Shaping a minibinder against a MarR-type helix-turn-helix protein

A surface that mixes charged and nonpolar side chains poses a chemical problem. Covering its nonpolar patches is favorable, but doing so can strip water from neighboring charges, which then need new partners. The target here, an HTH marR-type domain-containing protein, presented such a site: largely helical, with acidic residues interspersed among hydrophobic ones.

Target sequence: MPDQSSRASAIADLMRAGRENSRLSMVFRYAIAERLGLTVSDLECLDYLADVDSATAGQIAERTNLTTGAVTSMLRRLQQAGYLTTERDPADRRRVIVTIRPERIPELERPYERFAERVGRLIEGYRVEEVMLLVRHFGRMQAMYLAELDRLRDEDTTQSA

Starting binder, 63 residues: MSKKEEKRQEIYKQFLWAFGFGSATPPVKEILGRIFSDPKFRGMTMRELYQVAFDEYMAENGL

Modelled complex:
């Protein structure tokens, strides 16, 4: 059987690589946001809207982990900058529906174009099942983060009530 | 480079882009999703899978 030192070293390497990858990913998003004259939260909001047909302000708050007031201010600024439109939901006038202006999407994607192509070429050498393992792993991590964020929100609500 | 070759390269980039962003145009996304999920392709490299998907797209569109 593989010795315990070798397995422990591999696990430590995985944890170290994961932390460094997270740091560099955030640094990269900051750099892109700065080139576009946006905050990272602005970019997260616009990237989300580019992926979906429309979203409520509440959905955006969850995605960005911002307070309702912070989302309202961000949306006003982004609408004034011509990135998105808002309208009240006809079915529920208390809800605000947010839609990205589709003509602005290429502008947001352009700084990523070279990076996305390079990521695609980076994975060309992987086997399909290796990519499937990564998809399963990150899917599990996403579910874990969502559950932990919900738990933290519940703690805040219980403590505030 | 001819206009035809430029168009082929831009279409292939959409397949590369789909994995880099996690999004793509509906036709590219549909083909990749179907082929990526099919067990008969699991033994392939991603380069081979991209080529299968790209060739299917080009054939379906007369390109």
């Amino acid at each position: 059987m593989p010795d315990q030192s070798s397995r422990a070293s591999a696990i430590a390497d995985l944890m170290r690589a994961g932390r460094e990858n997270s740091r560099l990913s955030m640094v990269f998003r900051y750099a892109i946001a700065e080139r576009l004259g946006l905050t990272v939260s602005d970019l997260e909001c616009l990237d989300y809207l580019a992926d979906v047909d429309s979203a409520t302000a509440g959905q955006i708050a969850e995605r960005t982990n911002l307070t309702t007031g912070a989302v309202t201010s961000m949306l006003r600024r982004l609408q004034q900058a011509g990135y998105l439109t808002t309208e009240r939901d006809p079915a529920d006038r208390r809800r605000v529906i947010v839609t990205i202006r589709p003509e602005r999407i290429p502008e947001l994607e352009r700084p990523y174009e070279r990076f996305a192509e390079r990521v695609g070429r980076l994975i060309e050498g992987y086997r399909v099942e290796e990519v499937m393992l990564l998809v399963r792993h990150f899917g599990r991590m996403q579910a874990m983060y969502l559950a932990e964020l919900d738990r933290l929100r519940d703690e805040d609500t219980t403590q505030s009530a | 480079m001819s206009k035809k070759e430029e168009k082929r390269q831009e279409i292939y980039k959409q397949f590369l882009w789909a994995f880099g962003f996690g999004s793509a145009t509906p036709p590219v996304k549909e083909i990749l999703g179907r082929i990526f999920s099919d067990p008969k392709f699991r033994g392939m490299t991603m380069r081979e899978l991209y080529q299968v998907a790209f060739d299917e797209y080009m054939a379906e569109n007369g390109l």

Each trial made one edit to the baseline, meaning the best design up to that point. All structures and binding effects were computed estimates, and confirming them would take experiments.

In trial 1, the binder bearing S23R was predicted to outperform the starting design. The serine, in a binder loop, had only grazed target D51, whereas arginine formed salt bridges with target D51 and E109. Its length and positive charge probably suited this acidic patch. Binder F21 also gained contact with target E113, and S23R was carried forward.

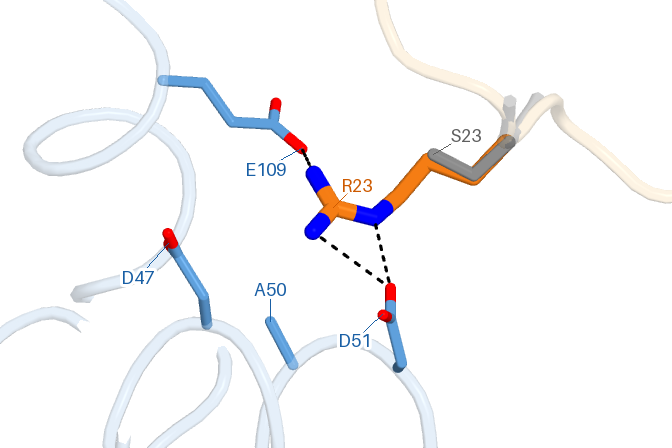
S23R is shown with target D47, A50, D51 and E109, with the old side chain in gray, the new one in orange and target residues in blue. Here and below, any dashes link polar atoms that lie close in one sampled model; only those that persist from model to model count as bonds in the text.

In trial 2, Y50F in binder helix 3 made predicted binding superior to the baseline. The tyrosine had rested against target E124, but phenylalanine kept no steady contact. Elsewhere, binder F19, I35 and G43 gained contacts with target G120, M132 and E129, respectively, while binder F36 and M46 lost some packing. Removing the hydroxyl may have helped indirectly, by letting the interface settle differently. Y50F joined the baseline.

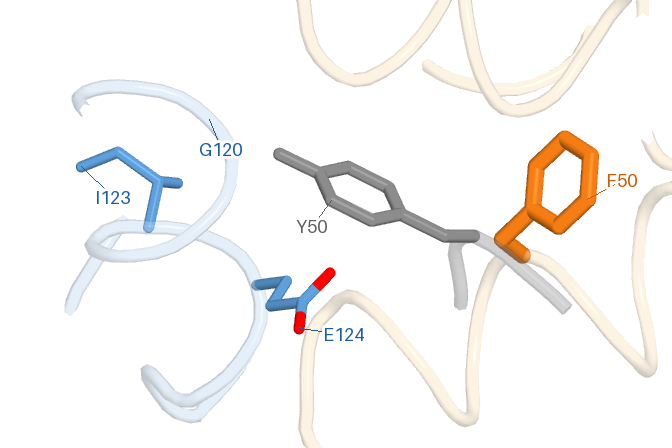
Y50F is shown with target G120, I123 and E124.

In trial 3, incorporating G43H was predicted to reduce affinity sharply. In the loop before binder helix 3, the glycine backbone had hydrogen-bonded to target R127 and E129. Histidine bonded only to E129, and contacts shifted as far away as binder helix 1. This arrangement of the loop may have had difficulty accommodating the ring, and glycine stayed.

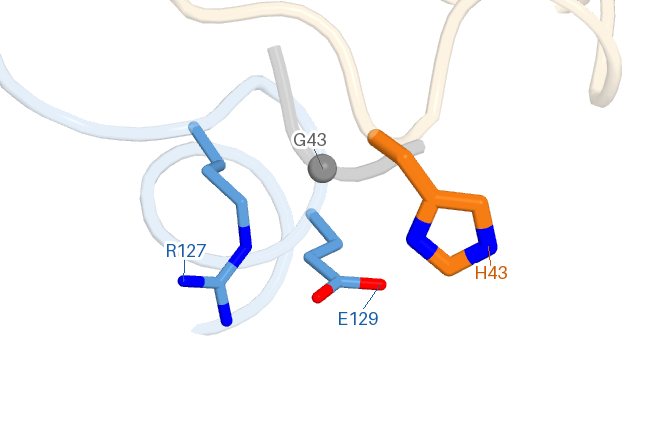
G43H is shown with target R127 and E129.

In trial 4, the sequence containing Y12R bound more loosely in the prediction. The tyrosine in binder helix 1 had hydrogen-bonded to target E124, while arginine found no lasting partner. An opposite charge was apparently no substitute for a polar group held in the proper place. The edit was dropped.

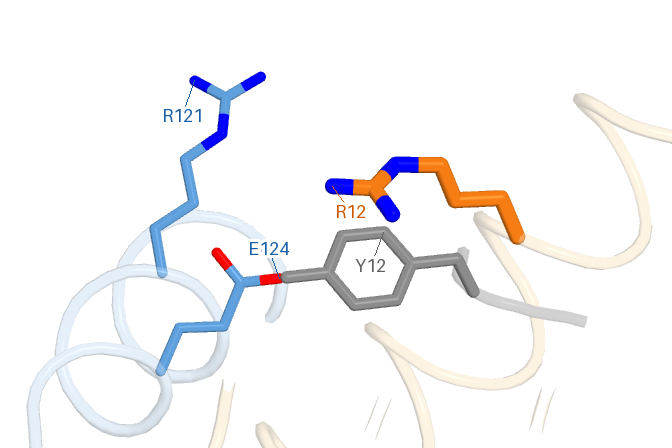
Y12R is shown with target R121 and E124.

In trial 5, the binder bearing T45E fell far below the baseline in predicted binding. The loop threonine had lain against target G125, and with glutamate the binder could not be placed reliably on the target. There were thus no new contacts to interpret, although a longer, negative side chain may have fitted poorly so near the target backbone and its acidic E124. Threonine was retained.

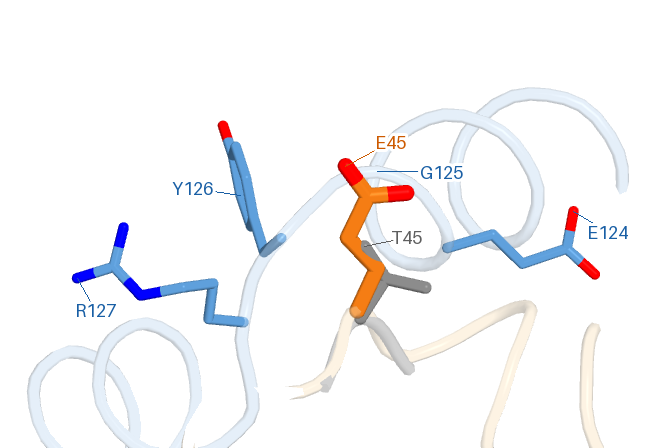
T45E is shown with target E124, G125, Y126 and R127.

In trial 6, F36L made modelled binding far inferior to the baseline. The phenylalanine in binder helix 2 had packed against target M132 and V135, but leucine only brushed target V128, and binder helix 1 lost several contacts while others formed. In this baseline, the larger ring seemed to help hold the binder in position. The edit was set aside.

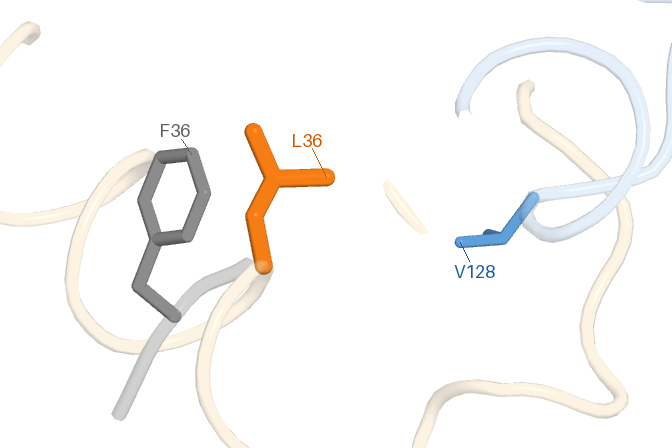
F36L is shown with target V128, with the old binder superimposed on the new pose.

In trial 7, incorporating F21L greatly reduced the expected affinity. From binder helix 1, the ring had nestled among target E109, Y112, E113 and A116, whereas the leucine variant gave no trustworthy arrangement of the complex. A broad aromatic face probably covered this patch in a way that a smaller, branched group could not. Phenylalanine remained.

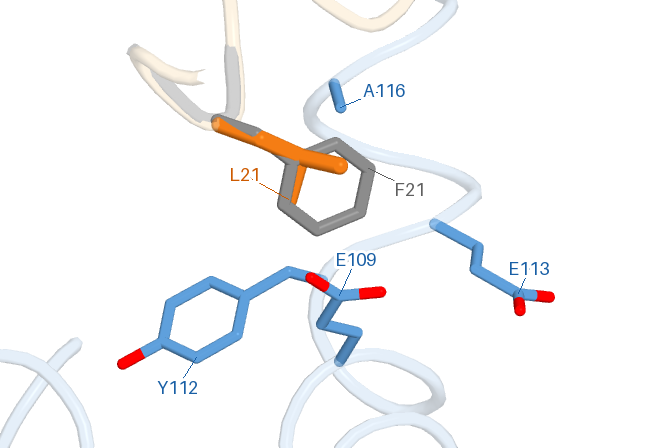
F21L is shown with target E109, Y112, E113 and A116.

In trial 8, the sequence containing L49A was predicted to bind more tightly. The leucine in binder helix 3 had leaned on target V128, which alanine scarcely reached. Binder F36, however, gained packing against target V128 and V131, suggesting that the smaller neighbor gave its ring room. Some contacts disappeared, including the backbone hydrogen bond from binder G43 to target E129. L49A entered the baseline alongside S23R and Y50F.

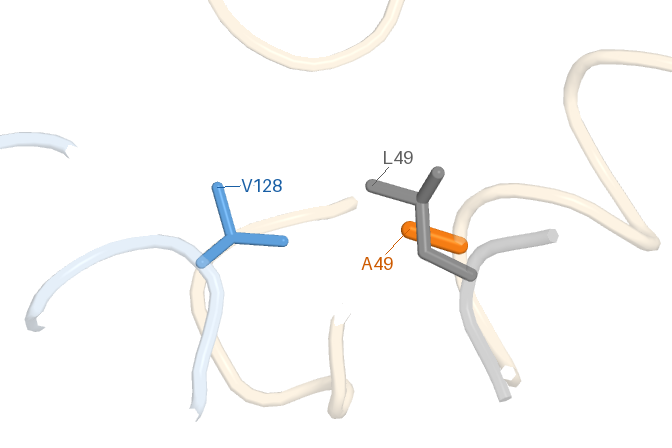
L49A is shown with target V128.

In trial 9, the binder bearing R47K was computed to perform like the baseline. Lysine at this helix 3 position lost the salt bridge to target E124 but preserved the packing and the backbone-to-backbone hydrogen bond with it. The salt bridge therefore seemed to contribute little. With no gain, arginine stayed.

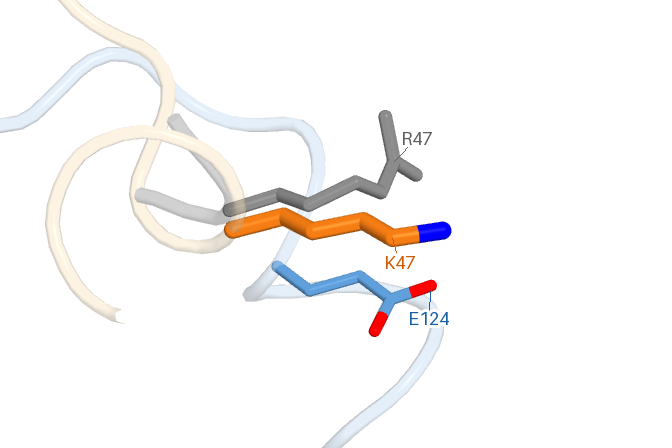
R47K is shown with target E124.

In trial 10, F36L, now made on the baseline containing L49A, left predicted binding about level. Phenylalanine had packed against target V128, V131 and M132, and leucine touched all three lightly. Only L49A distinguished this comparison from trial 6, so the cost of losing the ring depended on binder position 49. Perhaps alanine there let either side chain approach the patch. The edit was not adopted.

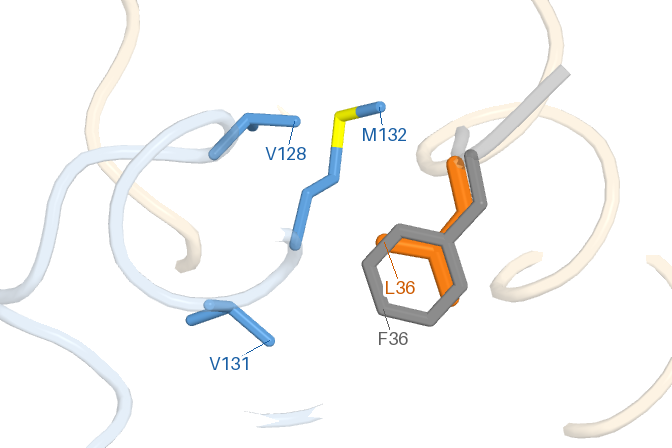
F36L is shown with target V128, V131 and M132.

In trial 11, incorporating R47N did not appreciably alter predicted affinity. Neutral asparagine gave up the salt bridge to target E124 while keeping the backbone hydrogen bond and packing. As with lysine, the useful interaction appeared to be one that different side chains could support. The baseline was unchanged.

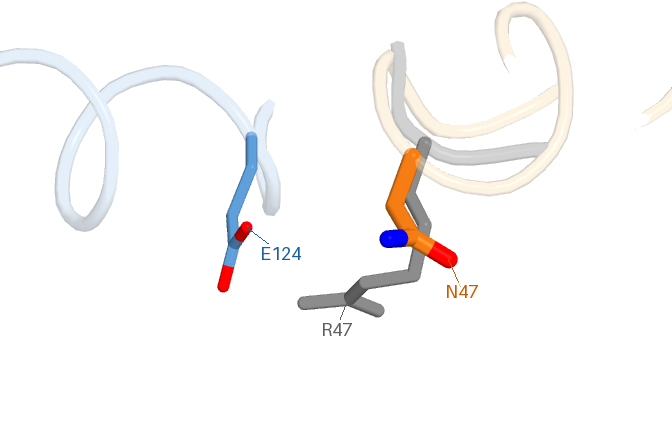
R47N is shown with target E124.

In trial 12, the sequence containing G43I bound about as tightly as the baseline in the model. Glycine now only skimmed target R127 and E129, and isoleucine skimmed R127 alone. Unlike histidine in trial 3, it had no hydrogen bonds to the target to disturb at this position, which might explain the tolerance, although both the residue and the baseline differed. Glycine was kept.

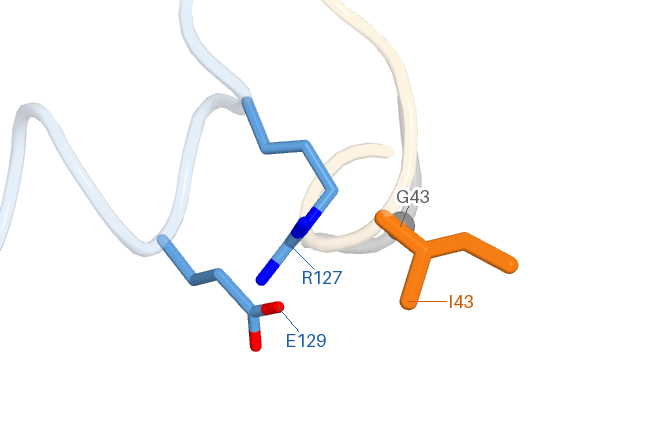
G43I is shown with target R127 and E129.

In trial 13, the binder bearing M46R was predicted to underperform the baseline. Arginine in binder helix 3 preserved the backbone hydrogen bonds to target E124 and Y126, but traded packing on target V128 for I123, and neighboring binder R47 lost its packing on target E124. A charged group probably suited the valine-lined surface less well than methionine, which remained.

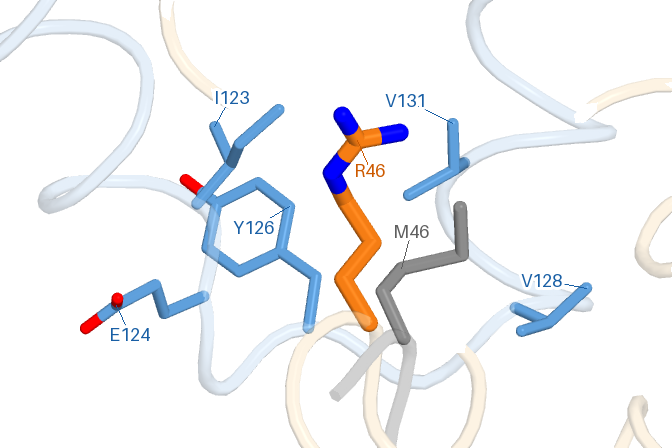
M46R is shown with target I123, E124, Y126, V128 and V131.

In trial 14, F19L made computed binding superior to the baseline. The phenylalanine in binder helix 1 had contacted target G120 and I123, while leucine lay against target I123 and E124. The smaller hydrophobic group may have fitted better against the isoleucine and the nonpolar stem of the glutamate. F19L was carried forward.

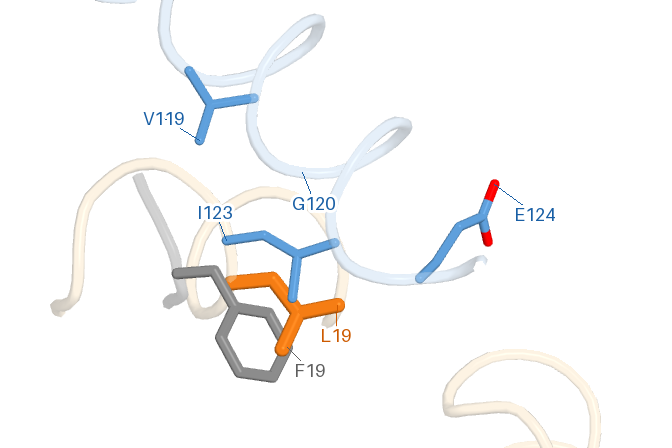
F19L is shown with target V119, G120, I123 and E124.

In trial 15, incorporating L19D caused a large fall in predicted affinity. Aspartate hardly reached target I123 and lost leucine's contact with target E124. Binder M46 gained contact with I123, but binder R42 lost its backbone bond to target E129. A short carboxylate likely offered little nonpolar surface while bringing negative charge near a glutamate. Leucine stayed.

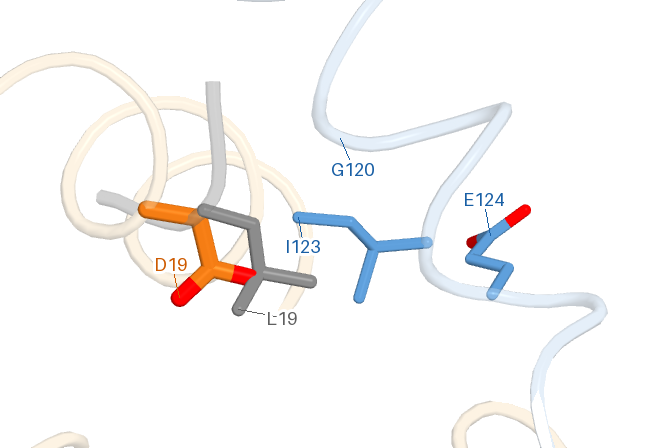
L19D is shown with target G120, I123 and E124.

In trial 16, the sequence containing L19E was expected to bind more loosely than the baseline. Glutamate also lost contact with target E124, but still packed against target I123. Its extra methylene group may explain why the penalty was milder than for aspartate, despite the same charge. This edit was also dropped.

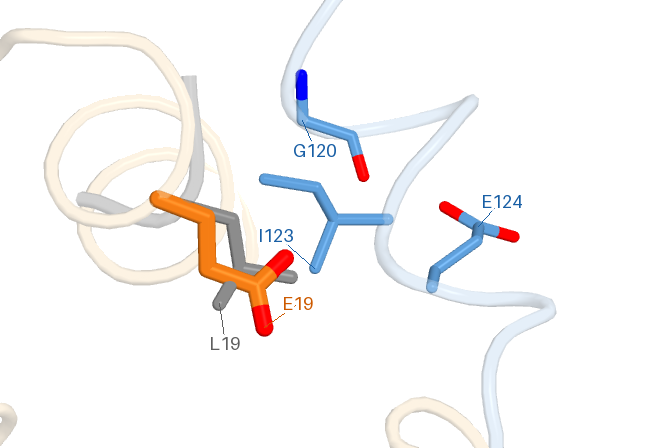
L19E is shown with target G120, I123 and E124.

In trial 17, the binder bearing R42M roughly matched the baseline in predicted binding. The loop arginine had made a backbone hydrogen bond with target E129 and rested on target M132. Methionine packed against target V128, E129 and M132, while binder G43 picked up a backbone bond to E129. The exchanges apparently balanced, and arginine was retained.

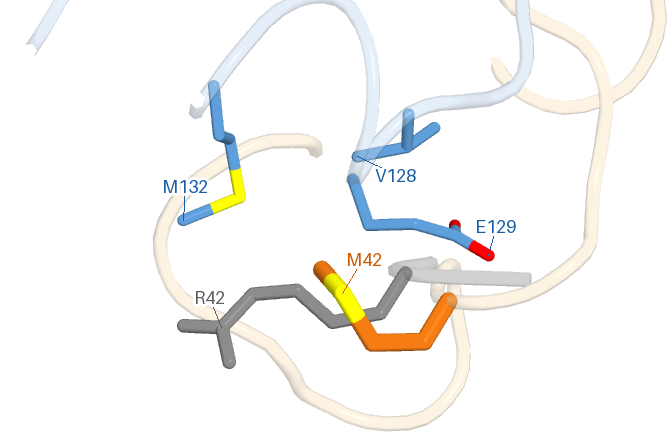
R42M is shown with target V128, E129 and M132.

In trial 18, R47K, repeated with F19L present, left modelled binding on par with the baseline. Again the salt bridge to target E124 vanished while the backbone bond and packing survived, supporting the inference that the bridge was dispensable. The baseline stood.

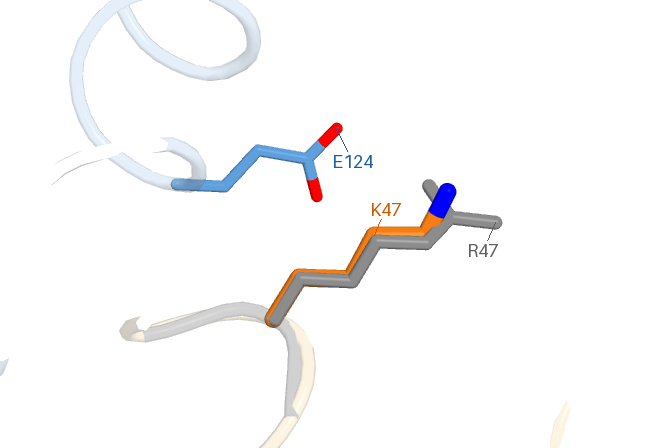
R47K is shown with target E124.

In trial 19, incorporating Y12H left the expected affinity essentially unaltered. Histidine preserved the hydrogen bond that tyrosine had made to target E124. Taken with the arginine result, this suggested that binder position 12 benefited from a well-placed donor, which either ring could provide. Tyrosine was kept.

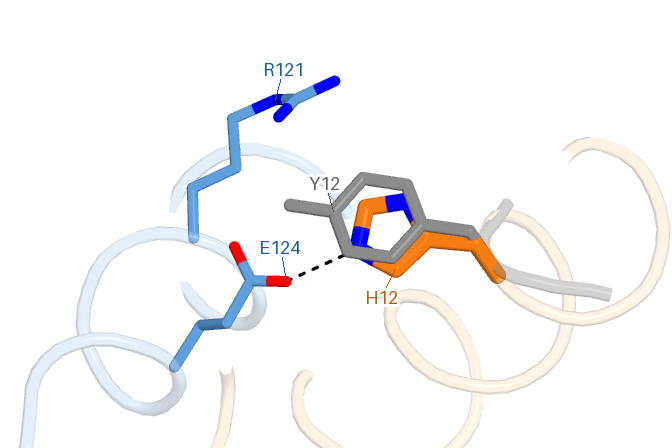
Y12H is shown with target R121 and E124.

The best design overall combined S23R, Y50F, L49A and F19L. It was predicted to bind far better than the starting design, and its interface was modelled with confidence.

Final sequence: MSKKEEKRQEIYKQFLWALGFGRATPPVKEILGRIFSDPKFRGMTMREAFQVAFDEYMAENGL

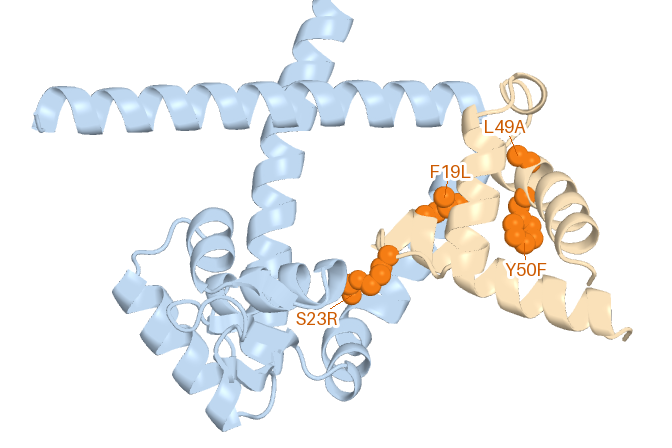
The whole final complex is shown with the target in pale blue, the binder in pale orange and the side chains that differ from the start as orange spheres.

For this target, the predictions favored fitted hydrophobic contacts bordered by well-placed polar ones. On the binder, that meant an aromatic ring at position 21 against target Y112 and A116, leucine at 19 against target I123, and methionine at 46 and phenylalanine at 36 against target V128 and V131. Leucine served at 36 only with alanine at 49. Arginine at binder position 23 paired with target D51 and E109, and tyrosine or histidine at 12 hydrogen-bonded to target E124. Binder positions 42, 44, 46 and 47 held the target's stretch from E124 to E129 through backbone hydrogen bonds, with some freedom of side chain at 42 and 47. Binder L16 and W17 added packing but were never varied.

The predictions also favored a small residue at binder position 49 and phenylalanine over tyrosine at 50. They disfavored acidic side chains at 19 and 45, arginine at 12 and 46, leucine in place of the ring at 21, and histidine at 43 when the glycine there was hydrogen-bonded to the target.